Client: Which surface of the target, a GAF domain-containing protein from Verrucomicrobiales, does this minibinder cover?

Target: MRMEYLDPRAWMNGILADFNCQTGTLHRADEAGQMLSLVAQVGVPAFLVERISKIPFGKGIAGVAAATREPVELCNLQQDLGGIAKPDAQKTQVSGSLAVPVFSKESGKVIGTLGVGMVEPHEFSEAEKERLKAVAESIAPWLESQQPAK

Starting binder: SDEGLLREIERALEALKRNRGSGISREEIRYLAILFHFAFEVLPADSEAWREARRAYEEFREVLEEIRQ

Predicted structure:
């Protein structure tokens, strides 16, 4: 009932307030597990929205979260891209950003990703990651109900 | 485009540098943080564009440290 009439933008604003974050994204995975498509966003500059409308699995924190089935922070991505452990990785950390996969309760497949971003550098605690994962679980039924016609 | 994103980062960073200490930088800081987040997500790893974004990020961090004083 409530999920069928959920306004994803209003839902996202509530999450951002709870996590003290300024940007949010919700993407839907295709059934082949290869591409994420943007379903909702808050706070993304208009000229960037098209750039993030389609994200391959394995690219960016959202794509990596989808591919690995684990939470991913931006600092994790920067460490991978550097190819070498850097002694001052914390110094190069950008704003706090976290993406988590959204799983179908029935199949266990990745059906999407939920991302949040904070303007300040921030390492998300395990508790914060678990909270966001729980939020992602709560939107999964709605996300599945919004399947594209194709 | 990669170049368009980098130009916007450079423009915003120069504006922040000019406005530091004025008390109007909070929105500019937020905007830049968002731009850097997406730059490191969308730019090809270890590309020239990615390295330029990284250097700009280091400048951004230095300005933030100055503002905190």
């Amino acid at each position: 009932m409530r999920m069928e009439y959920l306004d994803p933008r209003a839902w996202m604003n509530g999450i951002l307030a709870d996590f003290n974050c300024q940007t949010g994204t919700l993407h839907r995975a295709d059934e082949a597990g290869q591409m994420l498509s943007l379903v909702a966003q808050v706070g993304v500059p208009a000229f960037l929205v098209e750039r993030i409308s389609k994200i391959p699995f394995g690219k960016g924190i959202a794509g990596v979260a989808a591919a690995t089935r684990e939470p991913v922070e931006l600092c994790n991505l920067q460490q991978d891209l550097g190819g070498i452990a850097k002694p001052d990785a914390q110094k190069t950390q950008v704003s706090g950003s976290l993406a988590v996969p959204v799983f179908s309760k029935e199949s266990g497949k990745v059906i999407g990703t939920l991302g949040v971003g904070m303007v300040e550098p921030h390492e998300f605690s395990e508790a914060e990651k678990e909270r966001l994962k729980a939020v992602a679980e709560s939107i999964a039924p709605w996300l599945e109900s919004q399947q594209p016609a194709k | 485009s990669d170049e368009g994103l980098l130009r916007e980062i450079e423009r915003a960073l120069e504006a922040l540098k000019r406005n530091r200490g004025s008390g109007i930088s909070r929105e500019e800081i937020r905007y830049l943080a968002i731009l850097f987040h997406f730059a490191f997500e969308v730019l090809p790893a270890d590309s020239e564009a990615w390295r330029e974004a990284r250097r700009a990020y280091e400048e951004f961090r230095e300005v933030l440290e100055e503002i905190r004083q």

Consultant: It covers a largely hydrophobic helical patch and neighbouring strands and loops, mainly with its second helix. All structures and outcomes here are computed predictions, not measurements.

Client: The first round is the binder substitution Gly4Glu, in helix 1, where glycine makes no lasting target contact. Will the binder engage more strongly?

Consultant: No, about as strongly, by prediction. Glutamate finds no steady partner either, so the starting design remains our reference, the best so far.

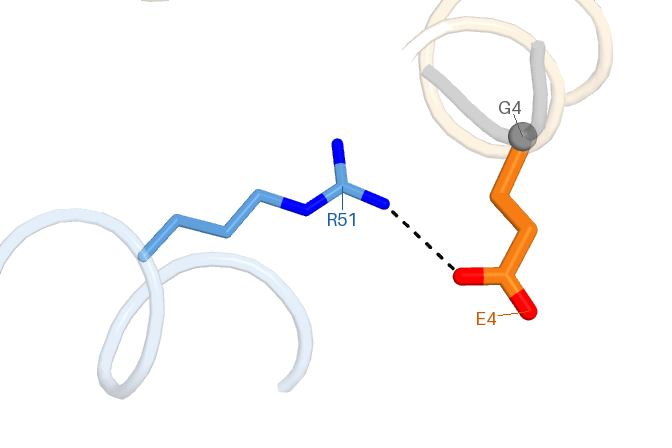
Gly4Glu with target Arg51, showing the old residue in gray, the new in orange and the target in blue. The close-ups each come from a single predicted structure, whose polar contacts are dashed; the text goes by what most predictions agree on, which may be fewer bonds.

Client: Binder Tyr57, in helix 3, rests on target Gln93 and Val94 and hydrogen-bonds to their backbones. How should Tyr57Asn rank?

Consultant: Level with the reference in predicted binding. Asparagine keeps only the Gln93 bond, suggesting the ring is dispensable.

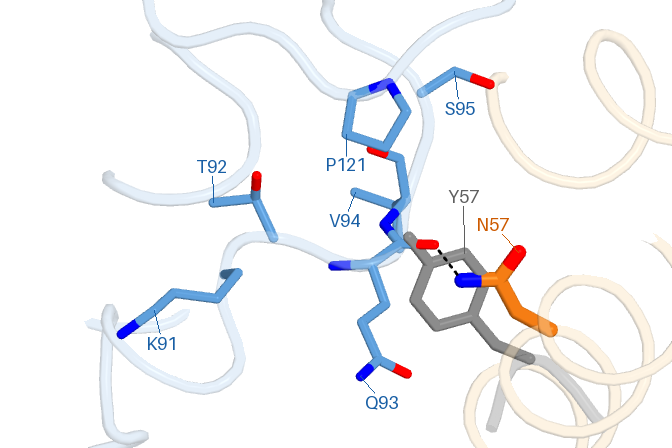
Tyr57Asn with target Gln93 and Val94.

Client: I'm tempted to drop Asp46Glu, at a loop position without steady target contact. Would I miss a better binder?

Consultant: No, modelled binding is about the same. The pose is uncertain, so contacts offer no explanation.

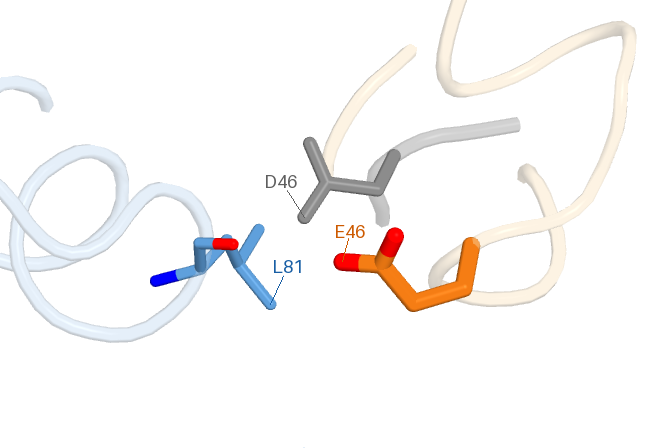
Asp46Glu with target Leu81.

Client: Binder Trp50, in helix 3, also lacks a steady partner. Is Trp50Phe expected to keep, gain or lose binding?

Consultant: Likely to keep it. The smaller ring likewise stays out of the interface.

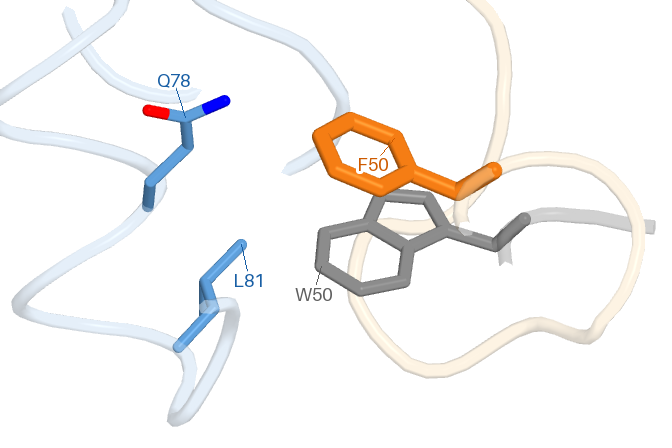
Trp50Phe with target Gln78 and Leu81.

Client: Binder Ala33, in helix 2, touches target Val119. Does binding rise after Ala33Ile?

Consultant: No, the prediction stays flat. Isoleucine also reaches target Val94 and Ser95, but neighbouring contacts shift and binder Phe40 leaves Val94, so gains and losses may cancel.

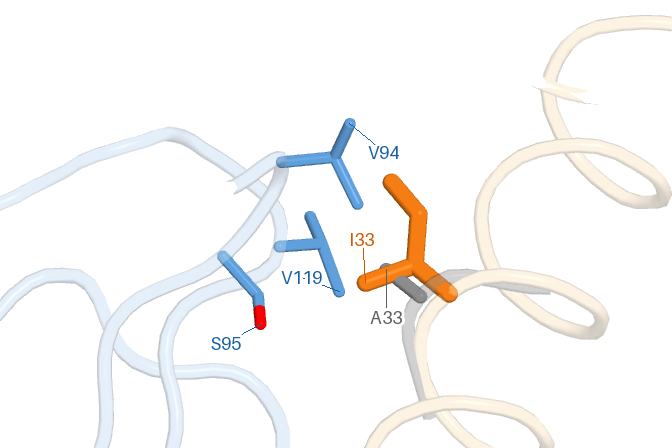
Ala33Ile with target Val94, Ser95 and Val119.

Client: Binder Arg30, in helix 2, lies against target Gln22 and Val119. Will Arg30Lys engage more strongly?

Consultant: No, about as strongly in the model. Lysine keeps the charge and the Val119 contact, while Gln22 seems expendable.

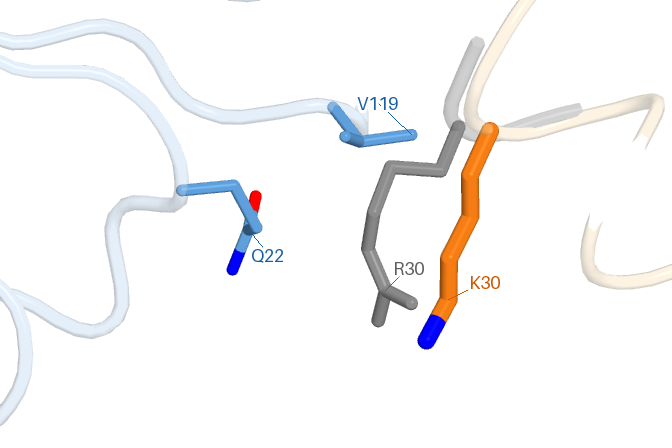
Arg30Lys with target Gln22 and Val119.

Client: How should Ala33Gly + Val42Lys rank? In helix 2, the alanine touches target Val119 and the valine target Arg51.

Consultant: Below the reference in predicted binding, with no reliable pose. Glycine may loosen the helix, and lysine may repel that arginine, but neither can be singled out.

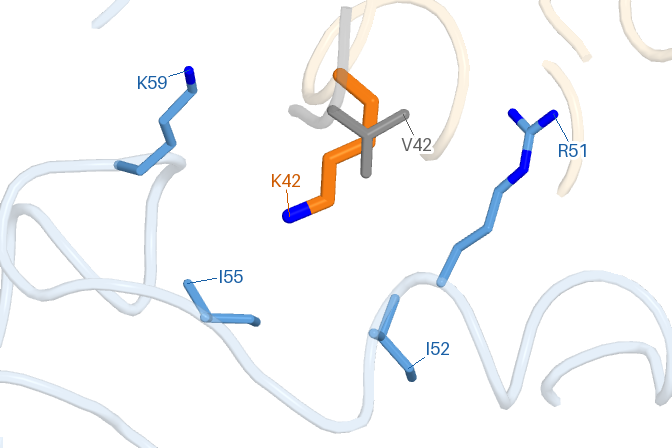
Val42Lys with target Arg51 and Ile52.

Client: Arg30Glu reverses the charge beside target Gln22 and Val119. Would dropping it mean missing a better binder?

Consultant: No, it is predicted to bind about the same. Glutamate still touches Val119, so charge appears unimportant here.

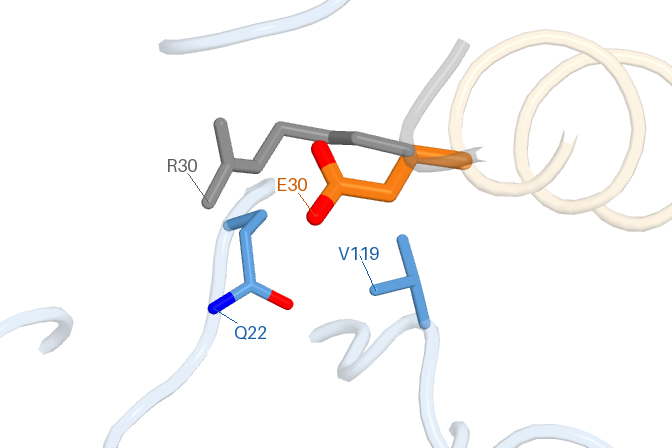
Arg30Glu with target Gln22 and Val119.

Client: Binder Ile34, in helix 2, sits against target Thr23 and Pro45. Should Ile34Gln keep, gain or lose binding?

Consultant: It is expected to keep it. Without a dependable pose, I cannot say how the polar side chain is accommodated.

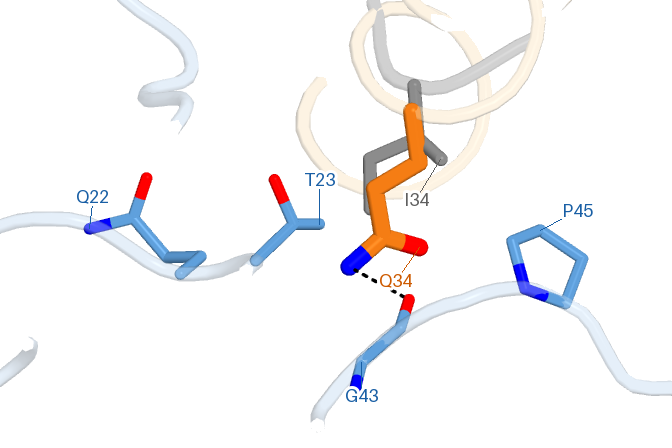
Ile34Gln with target Thr23 and Pro45.

Client: Binder His37, in helix 2, touches and hydrogen-bonds to target Ser97. Tell me whether binding rises after His37Met.

Consultant: Yes, predicted binding rises, and this becomes the reference. Methionine gives up the bond and settles against target Gly117, while binder Ile34 gains target Val119. A flexible, nonpolar chain probably fits better over a strand where glycine leaves room.

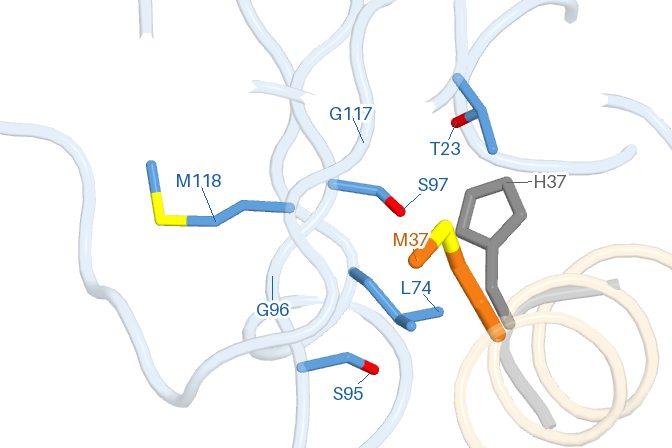
His37Met with target Ser97 and Gly117.

Client: Binder Tyr31, in helix 2, leans on target Pro45. Will Tyr31Ile engage more strongly?

Consultant: No, less strongly, the prediction says, and no clear pose emerges. Aromatic rings stack well on proline, which branched isoleucine may be unable to imitate.

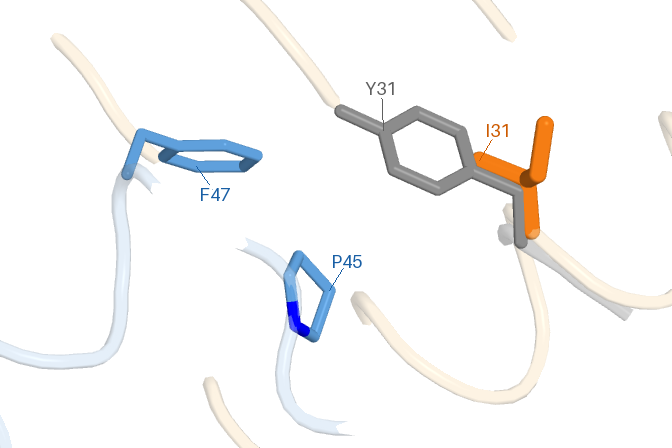
Tyr31Ile with target Pro45 and Phe47.

Client: The binder's own Arg51, in helix 3, has no stable target contact. Where should Arg51Tyr rank?

Consultant: Level with the reference, as modelled. The new tyrosine finds no partner, and added contacts from binder Tyr57 to target Thr92 and Gln93 bring no evident benefit.

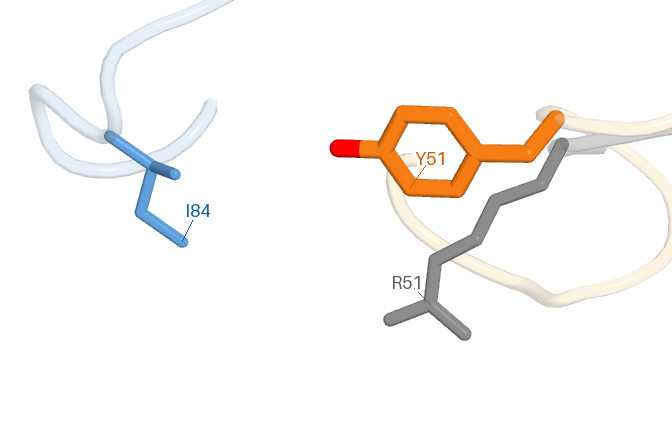
Binder Arg51Tyr with target Ile84.

Client: Binder Leu5, in helix 1, nestles against target Phe47 and Leu48. Would I miss a better binder by dropping Leu5Asn?

Consultant: No, drop it; predicted binding declines. The pose is uncertain, but asparagine, polar and a poor helix former, plausibly suits neither this oily patch nor the helix.

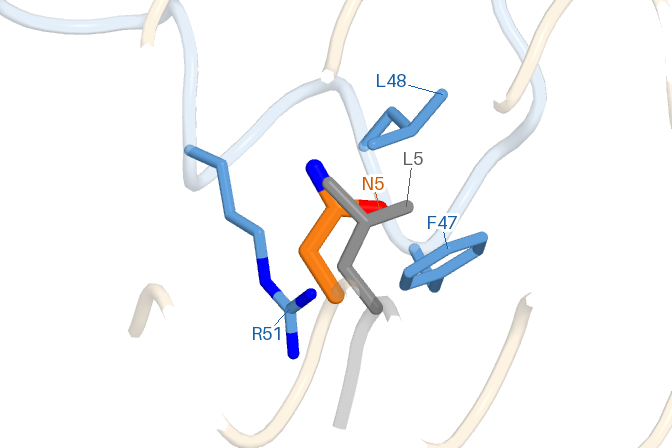
Leu5Asn with target Phe47, Leu48 and Arg51.

Client: And replacing that same leucine, is Leu5Thr expected to keep, gain or lose binding?

Consultant: Likely to keep it. Threonine and the backbone of binder Ser1 both hydrogen-bond to target Arg51, perhaps compensating for lost hydrophobic contact. The reference retains leucine.

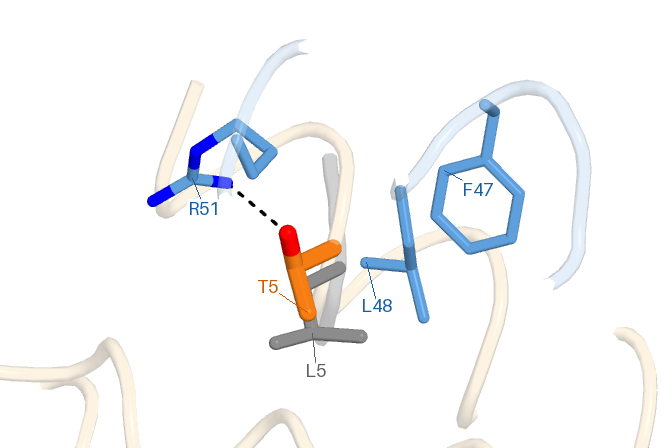
Leu5Thr with target Phe47, Leu48 and Arg51.

Client: Binder Glu41, in helix 2, currently rests on target Gly60 and Ile61. Does binding rise after Glu41Asp?

Consultant: Yes, it rises in the model, and Asp41 joins Met37 in the reference. Aspartate keeps both contacts and hydrogen-bonds to the Ile61 backbone, as glutamate does in the starting design. The shorter chain may hold its carboxylate there more firmly. Binder Met37 also gains target Ser95.

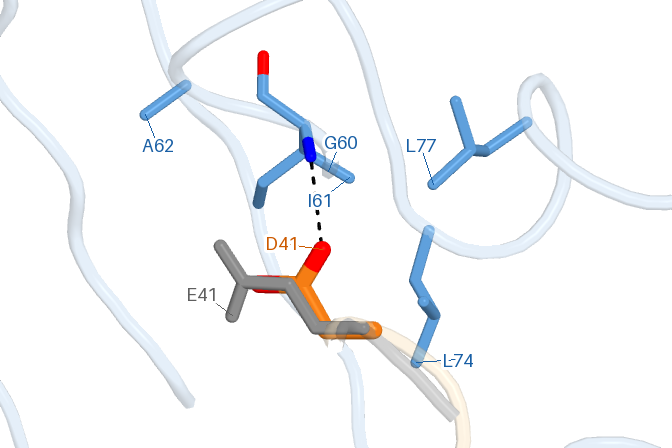
Glu41Asp with target Gly60 and Ile61.

Client: Binder Tyr57 now bonds to the backbone of target Gln93 and touches Val94. Will Tyr57Gln engage more strongly?

Consultant: No, about as strongly, by prediction, so tyrosine stays. Glutamine keeps Val94 and moves the bond to the backbone of target Thr92, apparently an even trade.

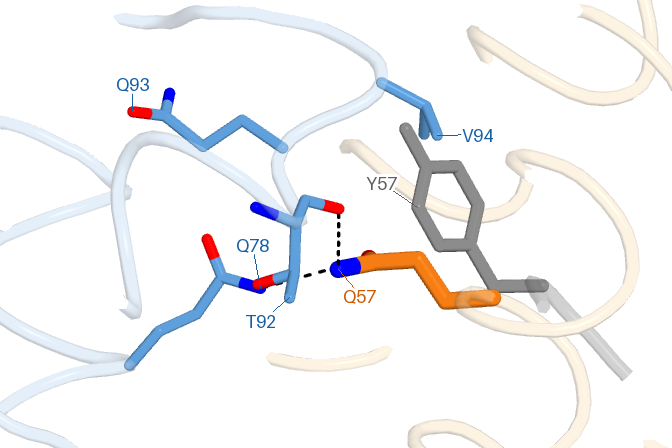
Tyr57Gln with target Thr92, Gln93 and Val94.

Client: How should Val42Leu + Tyr57Gln rank? The valine touches target Arg51 and bonds to it through its own backbone; the tyrosine meets target Gln93 and Val94.

Consultant: Above the reference in predicted binding, so both carry forward. Leucine loses that bond but spans target Arg51 and Ile52, while glutamine again meets target Thr92 and Val94. Since Tyr57Gln alone is neutral, leucine's longer hydrophobic reach probably makes the difference, though the pair may cooperate.

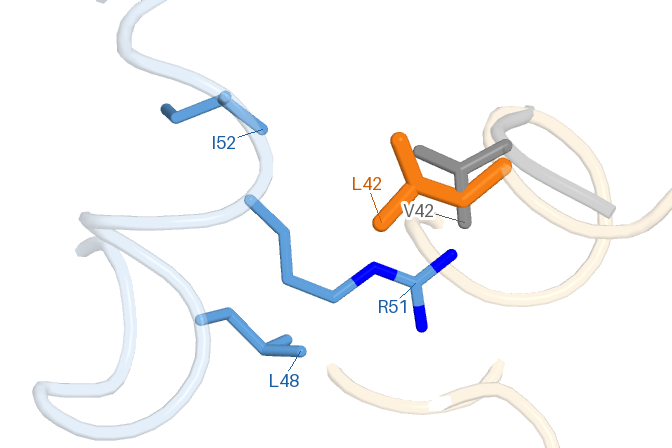
Val42Leu with target Leu48, Arg51 and Ile52.

Client: Binder Ala45, in a loop, touches target Leu81. Would skipping Ala45Arg cost me a better binder?

Consultant: No, computed binding is about the same. Arginine keeps Leu81 and bonds to the backbone of target Gln78, but restraining such a flexible chain may offset that gain.

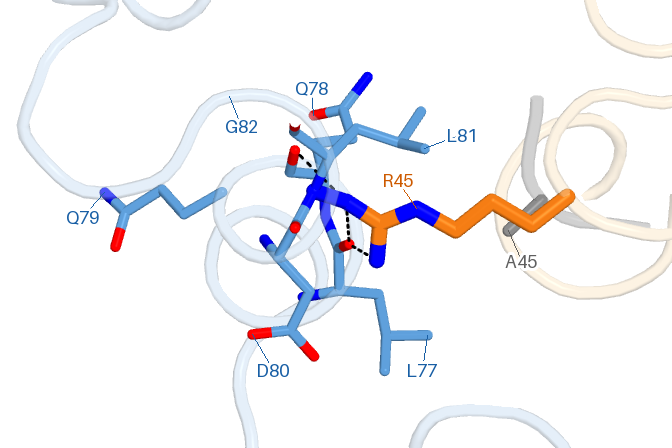
Ala45Arg with target Gln78 and Leu81.

Client: Ser1, at the binder's tip, only grazes target Arg51. Should Ser1Gly keep, gain or lose binding?

Consultant: It is expected to keep it. Glycine's contact is just as marginal, and the reference stands.

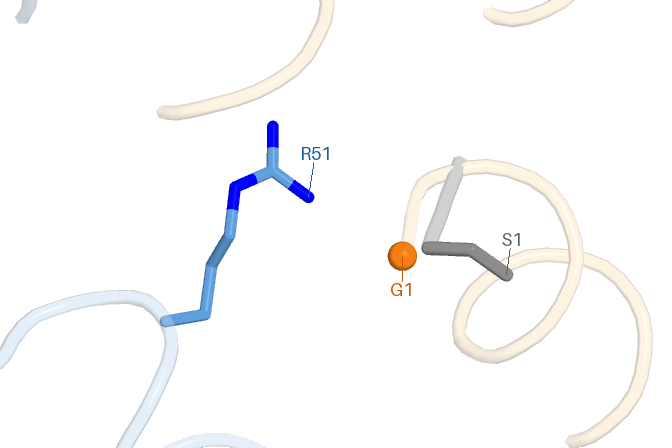
Ser1Gly with target Arg51.

Client: Which design comes out best?

Consultant: His37Met + Glu41Asp + Val42Leu + Tyr57Gln, predicted to bind far better than the start, with a confidently modelled interface.

Its sequence: SDEGLLREIERALEALKRNRGSGISREEIRYLAILFMFAFDLLPADSEAWREARRAQEEFREVLEEIRQ

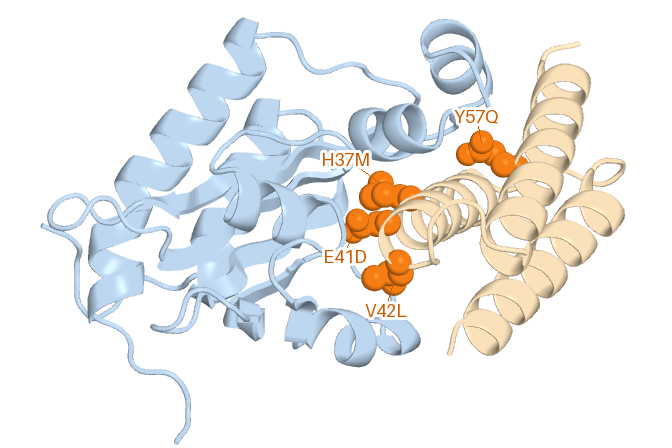
The final complex, with the target pale blue, the binder pale orange and the substituted side chains as orange spheres.

Client: So what does this target want from a binder?

Consultant: The predictions favor a mostly hydrophobic helix 2 with a polar anchor. That means flexible methionine at binder position 37 over target Ser97 and Gly117, short aspartate at 41 for the backbone of target Ile61, and leucine at 42 reaching target Ile52. An aromatic ring at 31 appears to suit target Pro45, while binder Phe38, never varied, covers target Val44, Pro45, Leu48 and Ile52.

On the flanking helices, binder Asp2 forms a salt bridge with target Arg51, position 5 takes leucine for packing or threonine for hydrogen bonding, and 57 accepts several side chains that bond to the target's loop backbone. The predictions argue against asparagine at 5, isoleucine at 31, and glycine at 33 combined with lysine at 42. Substitutions at the rim or outside the interface offer little, even when they add contacts.